# Reshaping a minibinder against an XRE family regulator

The surface this binder covers combines a helix near the target's N-terminus with a strand, its flanking loops and another helix farther along the chain. The target is an XRE family transcriptional regulator from Pseudomonadota, and the binder has 75 residues.

Target: MITGSQCRAARALVEISRSMLAKRAGVDLISIERFENITGSLVKREMQDVKRALEELGAVFIPENGAGHGVRLKFSNVAAERIAQLECEGGIVANDRVP

Starting binder: GPDAAEAALYQIAVAFMRRRGRPLVRIIVEPPDAPDRPIEITGPPPTSAADRARLRRQLRRAPPRVARRVIDAVS

The two are predicted to dock like this:
Amino acid sequence: MITGSQCRAARALVEISRSMLAKRAGVDLISIERFENITGSLVKREMQDVKRALEELGAVFIPENGAGHGVRLKFSNVAAERIAQLECEGGIVANDRVP
Amino acid sequence: GPDAAEAALYQIAVAFMRRRGRPLVRIIVEPPDAPDRPIEITGPPPTSAADRARLRRQLRRAPPRVARRVIDAVS
């Protein structure tokens, strides 16, 4: 399951329009628009089709697991570890982030 | 084009979270020429043009296309 915020973020990262996502997923454009704007929902099958279309374009969905929920493209092992470390620390500031 | 090809080498993660009930976004951008020095930004989601302009400045190490993708993703 993904959220409308995750859908909008993933679509921005893989650089496709709502119209193109609608075509690839086989889901009505208006339904995607309402889902992303939190003024409507997708039925389970539609949400699965939208998620799959975005994953095929390279999006990786980060499930909610204490630090929030999100979207990424592929990262190096170093960047992935930094995300995991921030989740374990429970805070915003890391040691190597000082200007 | 060459700008699009270079932008495609940047790796991006965004996350939506809450801390003490307040919404936050986390952004990590990995430049291809300095993957060990990623751009890391955590803060409230942008809600105004001024907020987006400030975020664009925080993303100044990234090409404009990458910054736009990030700003669109968290706006």

Every structure and outcome here is computed, not measured.

The binder's first strand pairs with the target's through backbone hydrogen bonds, while its third helix meets target A9, L13 and E15. Each variant is compared with the parent, the best design so far. Residues belong to the binder unless marked as the target's.

## Q11→P and V14→I

Q: In the first strand, Q11 rests against target F75 and V14 hydrogen-bonds to target V71 through the backbone. Could Q11→P with V14→I weaken the interaction?

A: Unlikely; predicted binding stays similar, and the parent stands. Both contacts survive. I14 also reaches target L13, and I28 reaches target A79, without evident benefit.

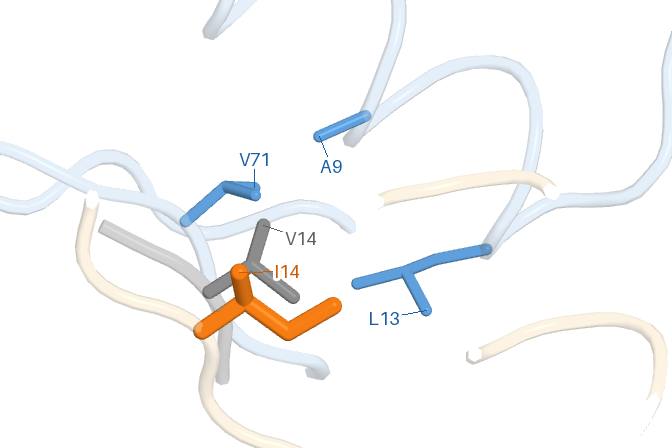
V14→I near target A9, L13 and V71, with the old side chain gray, the new orange and target residues blue. Dashes in these pictures mark polar contacts in a single prediction; the text goes by what most predictions agree on, which may be fewer bonds.

## M17→G and E40→R

Q: Loop residue M17 touches target A67, and E40, in the third strand, forms a salt bridge with target R82. Do M17→G and E40→R improve complementarity?

A: No, predicted binding worsens greatly, with no reliable placement of the binder. Charge repulsion or a looser loop could be responsible.

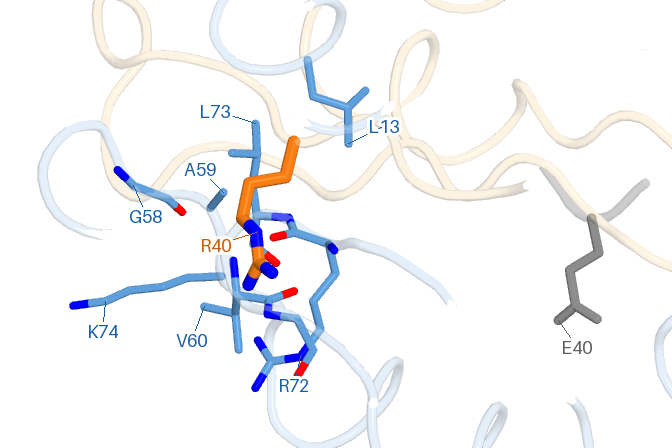
E40→R overlaid on the parent's pose, near target R72 and K74.

## V14→N and S75→W

Q: V14 pairs with target V71, and terminal S75 grazes target R8. What do V14→N and S75→W do to affinity?

A: They sharply lower predicted affinity, leaving the pose uncertain. Polar asparagine may suit the paired strand poorly, or tryptophan may be too bulky.

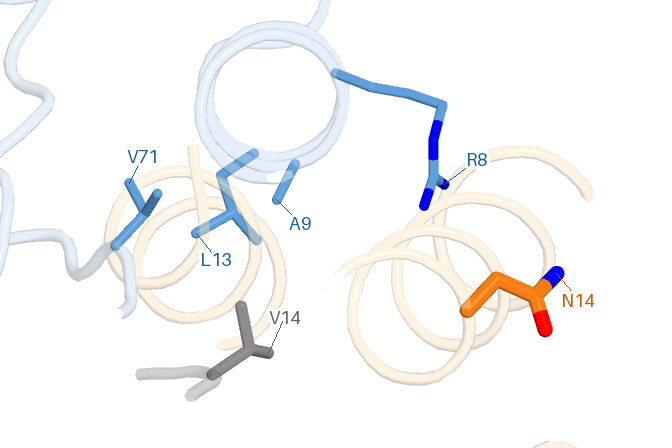
V14→N overlaid on the parent's pose, near target L13 and V71.

## T42→V and R69→H

Q: Strand residue T42 lacks steady contact, while helical R69 bridges to target E15 and hydrogen-bonds to target L13's backbone. Gain, loss or no change from T42→V with R69→H?

A: A predicted loss, with no dependable pose. Histidine, shorter and mostly neutral, probably cannot replace arginine's interactions.

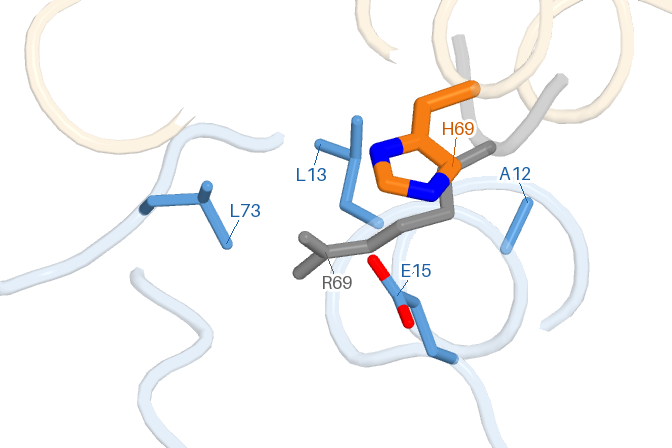
R69→H near target L13 and E15.

## A73→W and V74→E

Q: In the third helix, A73 nestles against target A9 and L13, and V74 brushes target R8. Before ordering A73→W with V74→E, should we expect binding to suffer?

A: Yes, predicted binding suffers, and the placement is unclear. Tryptophan may overfill alanine's space, though glutamate could contribute.

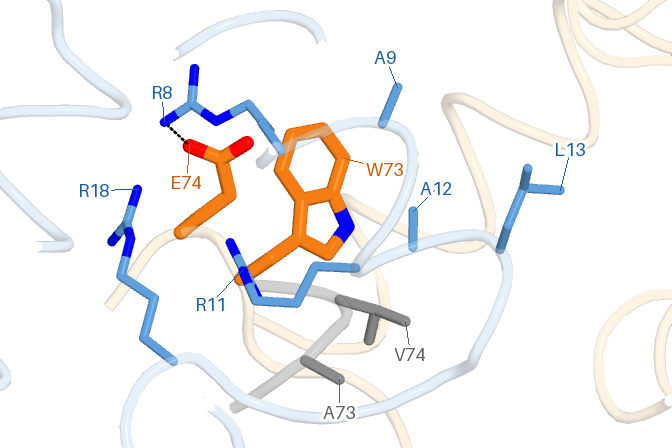
A73→W and V74→E near target R8, A9 and L13.

## E30→Q and R69→Y

Q: Second-strand E30 skims target A79, and R69 holds target L13 and E15. Is the E30→Q, R69→Y variant a stronger binder?

A: No, it is predicted to be weaker, without a settled pose. Losing arginine's charge is again a plausible cause.

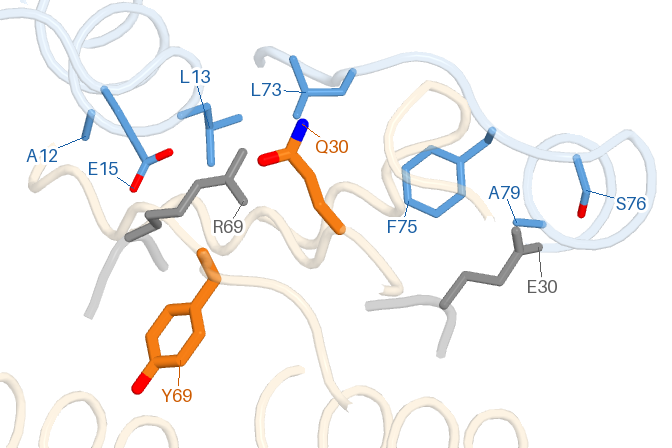
R69→Y and E30→Q overlaid on the parent's pose, near target E15 and A79.

## E40→R and T42→A

Q: E40 pairs with target R82, while T42 has no regular partner. Could E40→R with T42→A weaken the interaction?

A: Yes, the predicted weakening is large, and no trustworthy pose emerges. Both E40→R variants fare badly, suggesting repulsion from target R82, though neither isolates it.

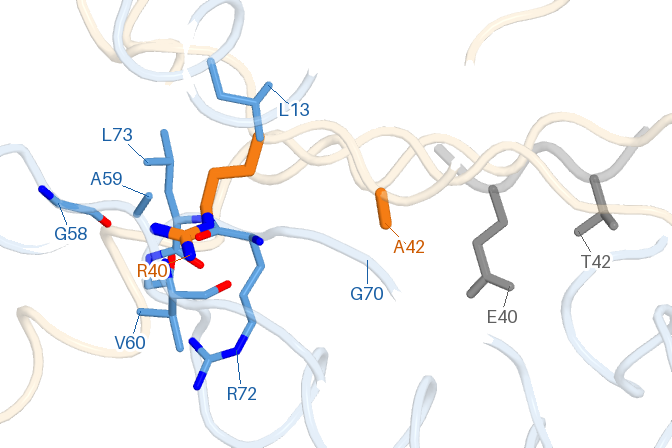
E40→R and T42→A overlaid on the parent's pose, near target R72 and K74.

## Q11→A and L24→W

Q: Q11 lies against target F75, and loop residue L24 makes no lasting contact. Do Q11→A and L24→W improve the fit?

A: No, modelled binding is far worse and the pose doubtful. Alanine may give up useful packing, or tryptophan may disturb the binder's fold.

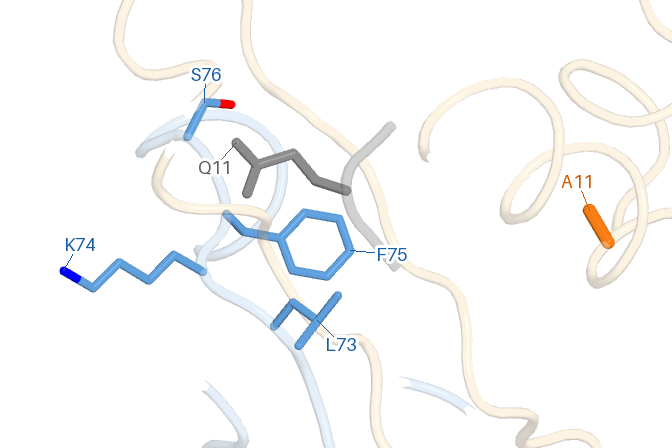
Q11→A overlaid on the parent's pose, near target F75.

## F16→R and M17→Q

Q: Loop residue F16 sits against target S5, A9 and H69, and M17 against target A67. How do F16→R and M17→Q affect affinity?

A: Predicted affinity falls, and the binder cannot be placed reliably. A flexible, charged arginine probably replaces the aromatic ring poorly.

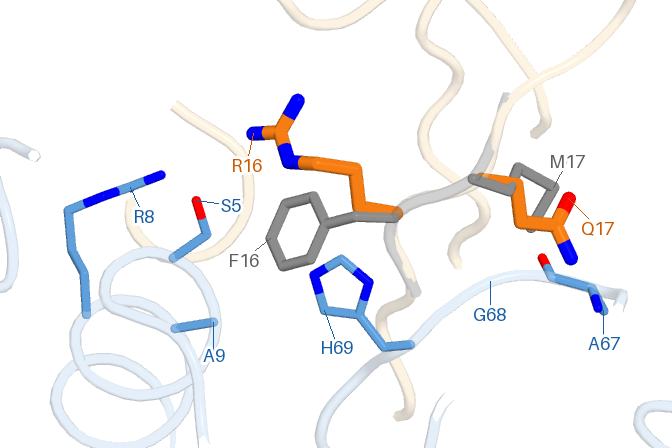
F16→R and M17→Q overlaid on the parent's pose, near target A9, A67 and H69.

## I28→G and A73→Q

Q: Second-strand I28 meets target I83, and A73 meets target A9 and L13. Gain, loss or no change from I28→G with A73→Q?

A: A large predicted loss, with the pose unresolved. Glycine may destabilize the strand, and glutamine may crowd the target's helix.

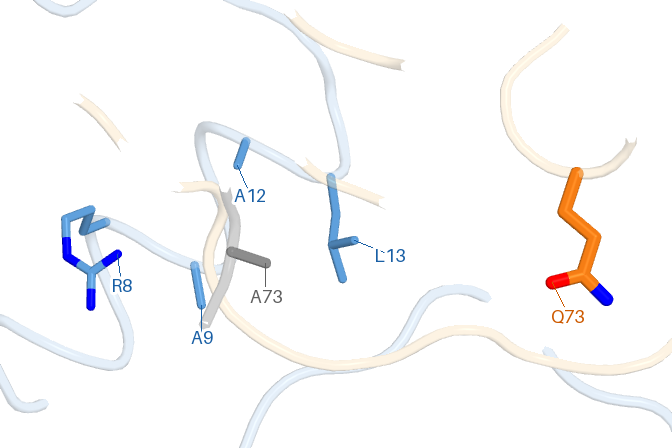
A73→Q overlaid on the parent's pose, near target A9 and L13.

## M17→P and R37→H

Q: M17 touches target A67, while loop residue R37 has no stable contact. Before M17→P with R37→H goes on the order sheet, does it hurt binding?

A: No, it is predicted to help, and this variant becomes the parent. The pose shifts, P17 still touches target A67, and H37 stays unengaged. Proline may stiffen the loop beside F16, but its effect is not isolated.

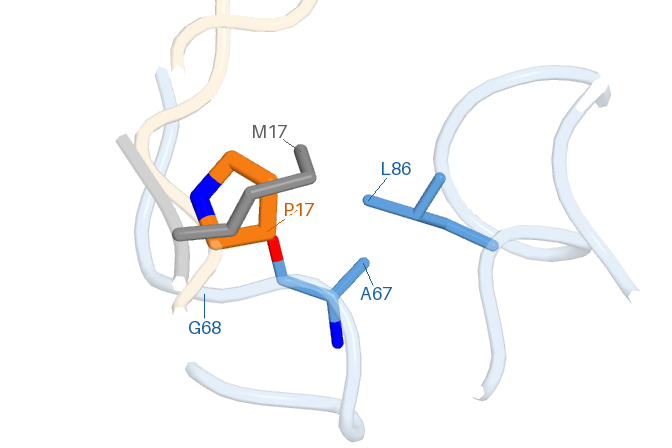
M17→P near target A67, G68 and L86.

## R20→A and S75→A

Q: Loop residue R20 has no steady partner, and S75 only grazes target R8. Do R20→A and S75→A make a stronger binder?

A: No, it is expected to bind about as well, so the parent stays. The pose shifts and A75 hydrogen-bonds to target R8 through its backbone. Neither original side chain seems essential.

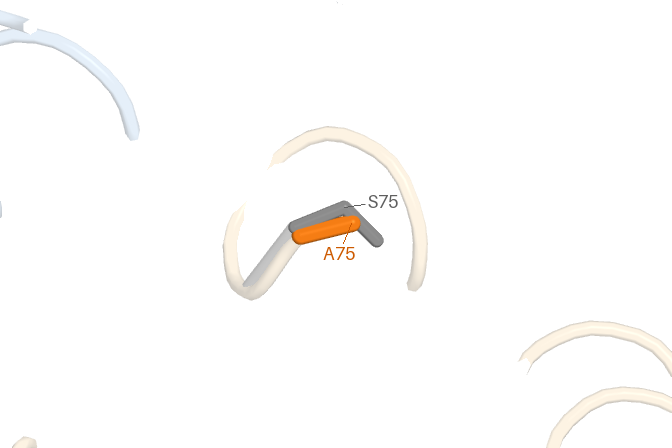
S75→A, with the parent laid onto the new pose.

## V14→I and E30→R

Q: V14 pairs with target V71, and E30 now leans on target V78. Could V14→I with E30→R weaken the interaction?

A: Unlikely; predicted binding strengthens, and both substitutions carry forward. The pose shifts, I14 keeps the backbone bond, and R30 has no steady contact. These contacts do not explain the gain.

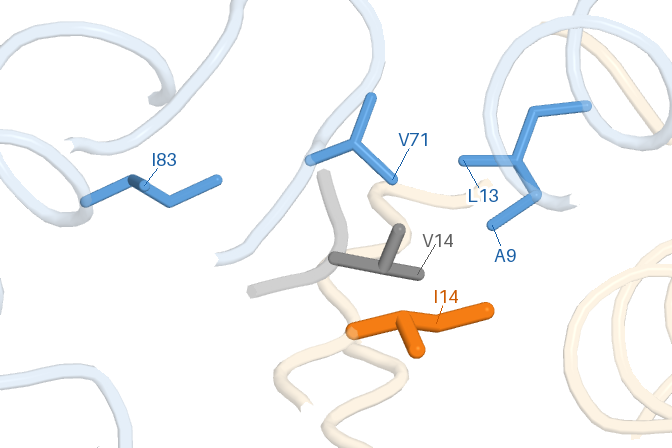
V14→I near target A9, L13, V71 and I83.

## A4→E and A15→Y

Q: First-helix A4 has no regular contact, while first-strand A15 lightly brushes target A67 through G70. Do A4→E and A15→Y improve complementarity?

A: Yes, predicted binding improves, making this the parent. Y15 lies against target I62 and G70, P17 loses target A67, and E4 remains unengaged. The ring probably covers surface beyond alanine's reach, though E4 may contribute.

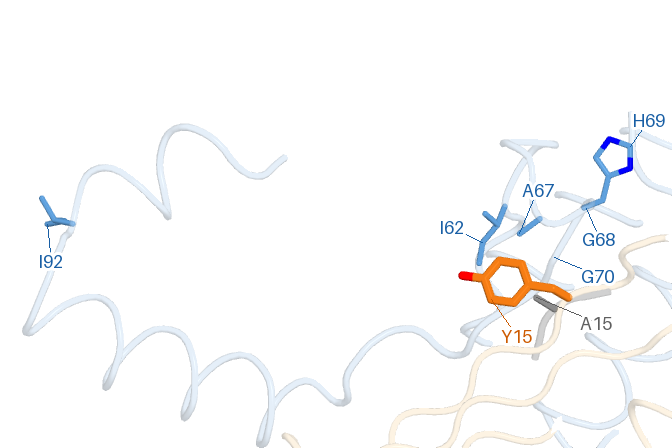
A15→Y near target I62 and G70.

## F16→S and S75→E

Q: F16 now covers target S5, Q6 and A9, and S75 skims target R8. What do F16→S and S75→E do to affinity?

A: Predicted affinity drops steeply. S16 keeps the backbone bond to target H69 but loses the ring's packing, the likely cause. New contacts from E75's backbone, I14 and P17 to target R8, L13 and A67, respectively, do not compensate.

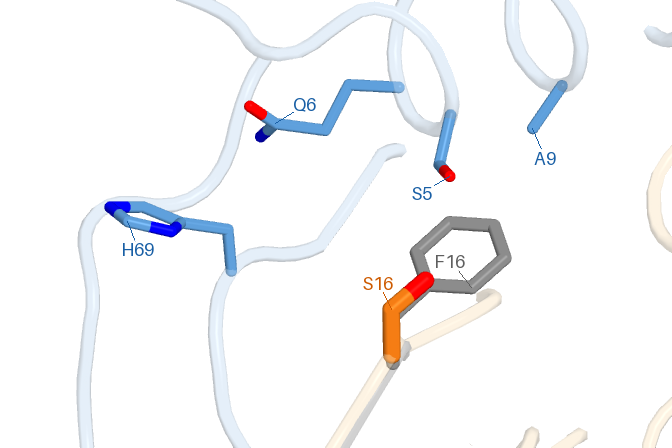
F16→S near target S5, Q6, A9 and H69.

## R65→H and R68→N

Q: In the third helix, R65 forms a salt bridge with target E15, while R68 lacks a steady partner. Gain, loss or no change from R65→H with R68→N?

A: A predicted loss. H65 offers target E15 a hydrogen bond in place of the salt bridge, suggesting that charge matters here.

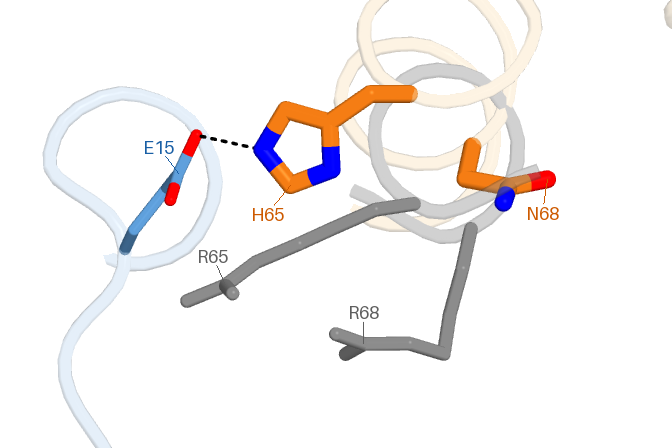
R65→H and R68→N with target E15.

## F16→T and A73→M

Q: F16 contacts target S5, Q6, A9 and H69, and A73 contacts target A9 and L13. Before we order F16→T with A73→M, does it hurt binding?

A: Yes, predicted binding suffers badly, with no credible pose. Threonine may be too small for its site, methionine too large, or both.

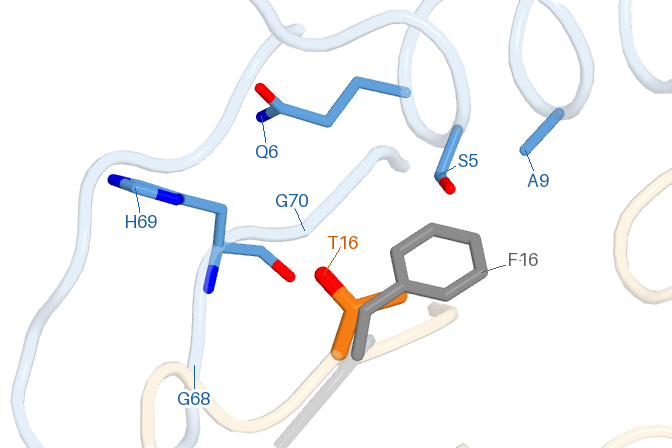
F16→T overlaid on the parent's pose, near target S5, Q6 and A9.

## What this target wants

The best design carries A4→E, V14→I, A15→Y, M17→P, E30→R and R37→H. It is predicted to bind far better than the start, with a confidently modelled interface.

Final binder: GPDEAEAALYQIAIYFPRRRGRPLVRIIVRPPDAPDHPIEITGPPPTSAADRARLRRQLRRAPPRVARRVIDAVS

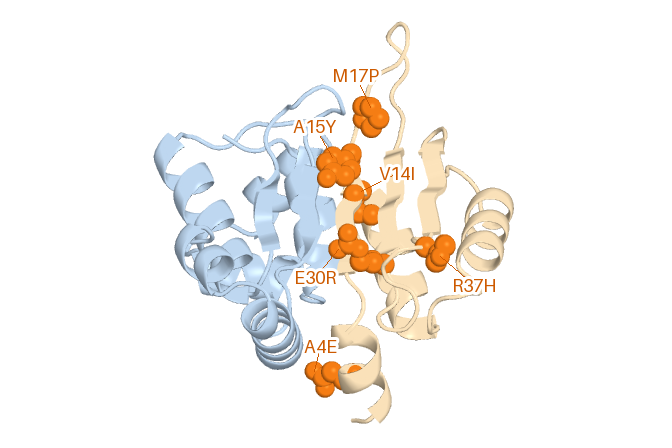
The final complex, with the target pale blue, the binder pale orange and substituted side chains as orange spheres.

The predictions favor backbone pairing from I12, I14 and F16 to target L73, V71 and H69. Along that stretch, Q11 meets target F75, I12 meets target L13, and position 14 suits a branched hydrophobic residue. Aromatic rings appear useful at 15, against target I62 and G70, and at 16, against the target's helix. In the binder's third helix, the predictions favor arginines at 65 and 69 beside target E15, and a small alanine at 73.

Because substitutions come in pairs, individual blame remains an inference. Still, the predictions argue against asparagine at 14, polar replacements for F16, bulk at 73, and losing R65 or R69. They also disfavor arginine at 40 in the starting design, although the E40 salt bridge is absent from the final interface.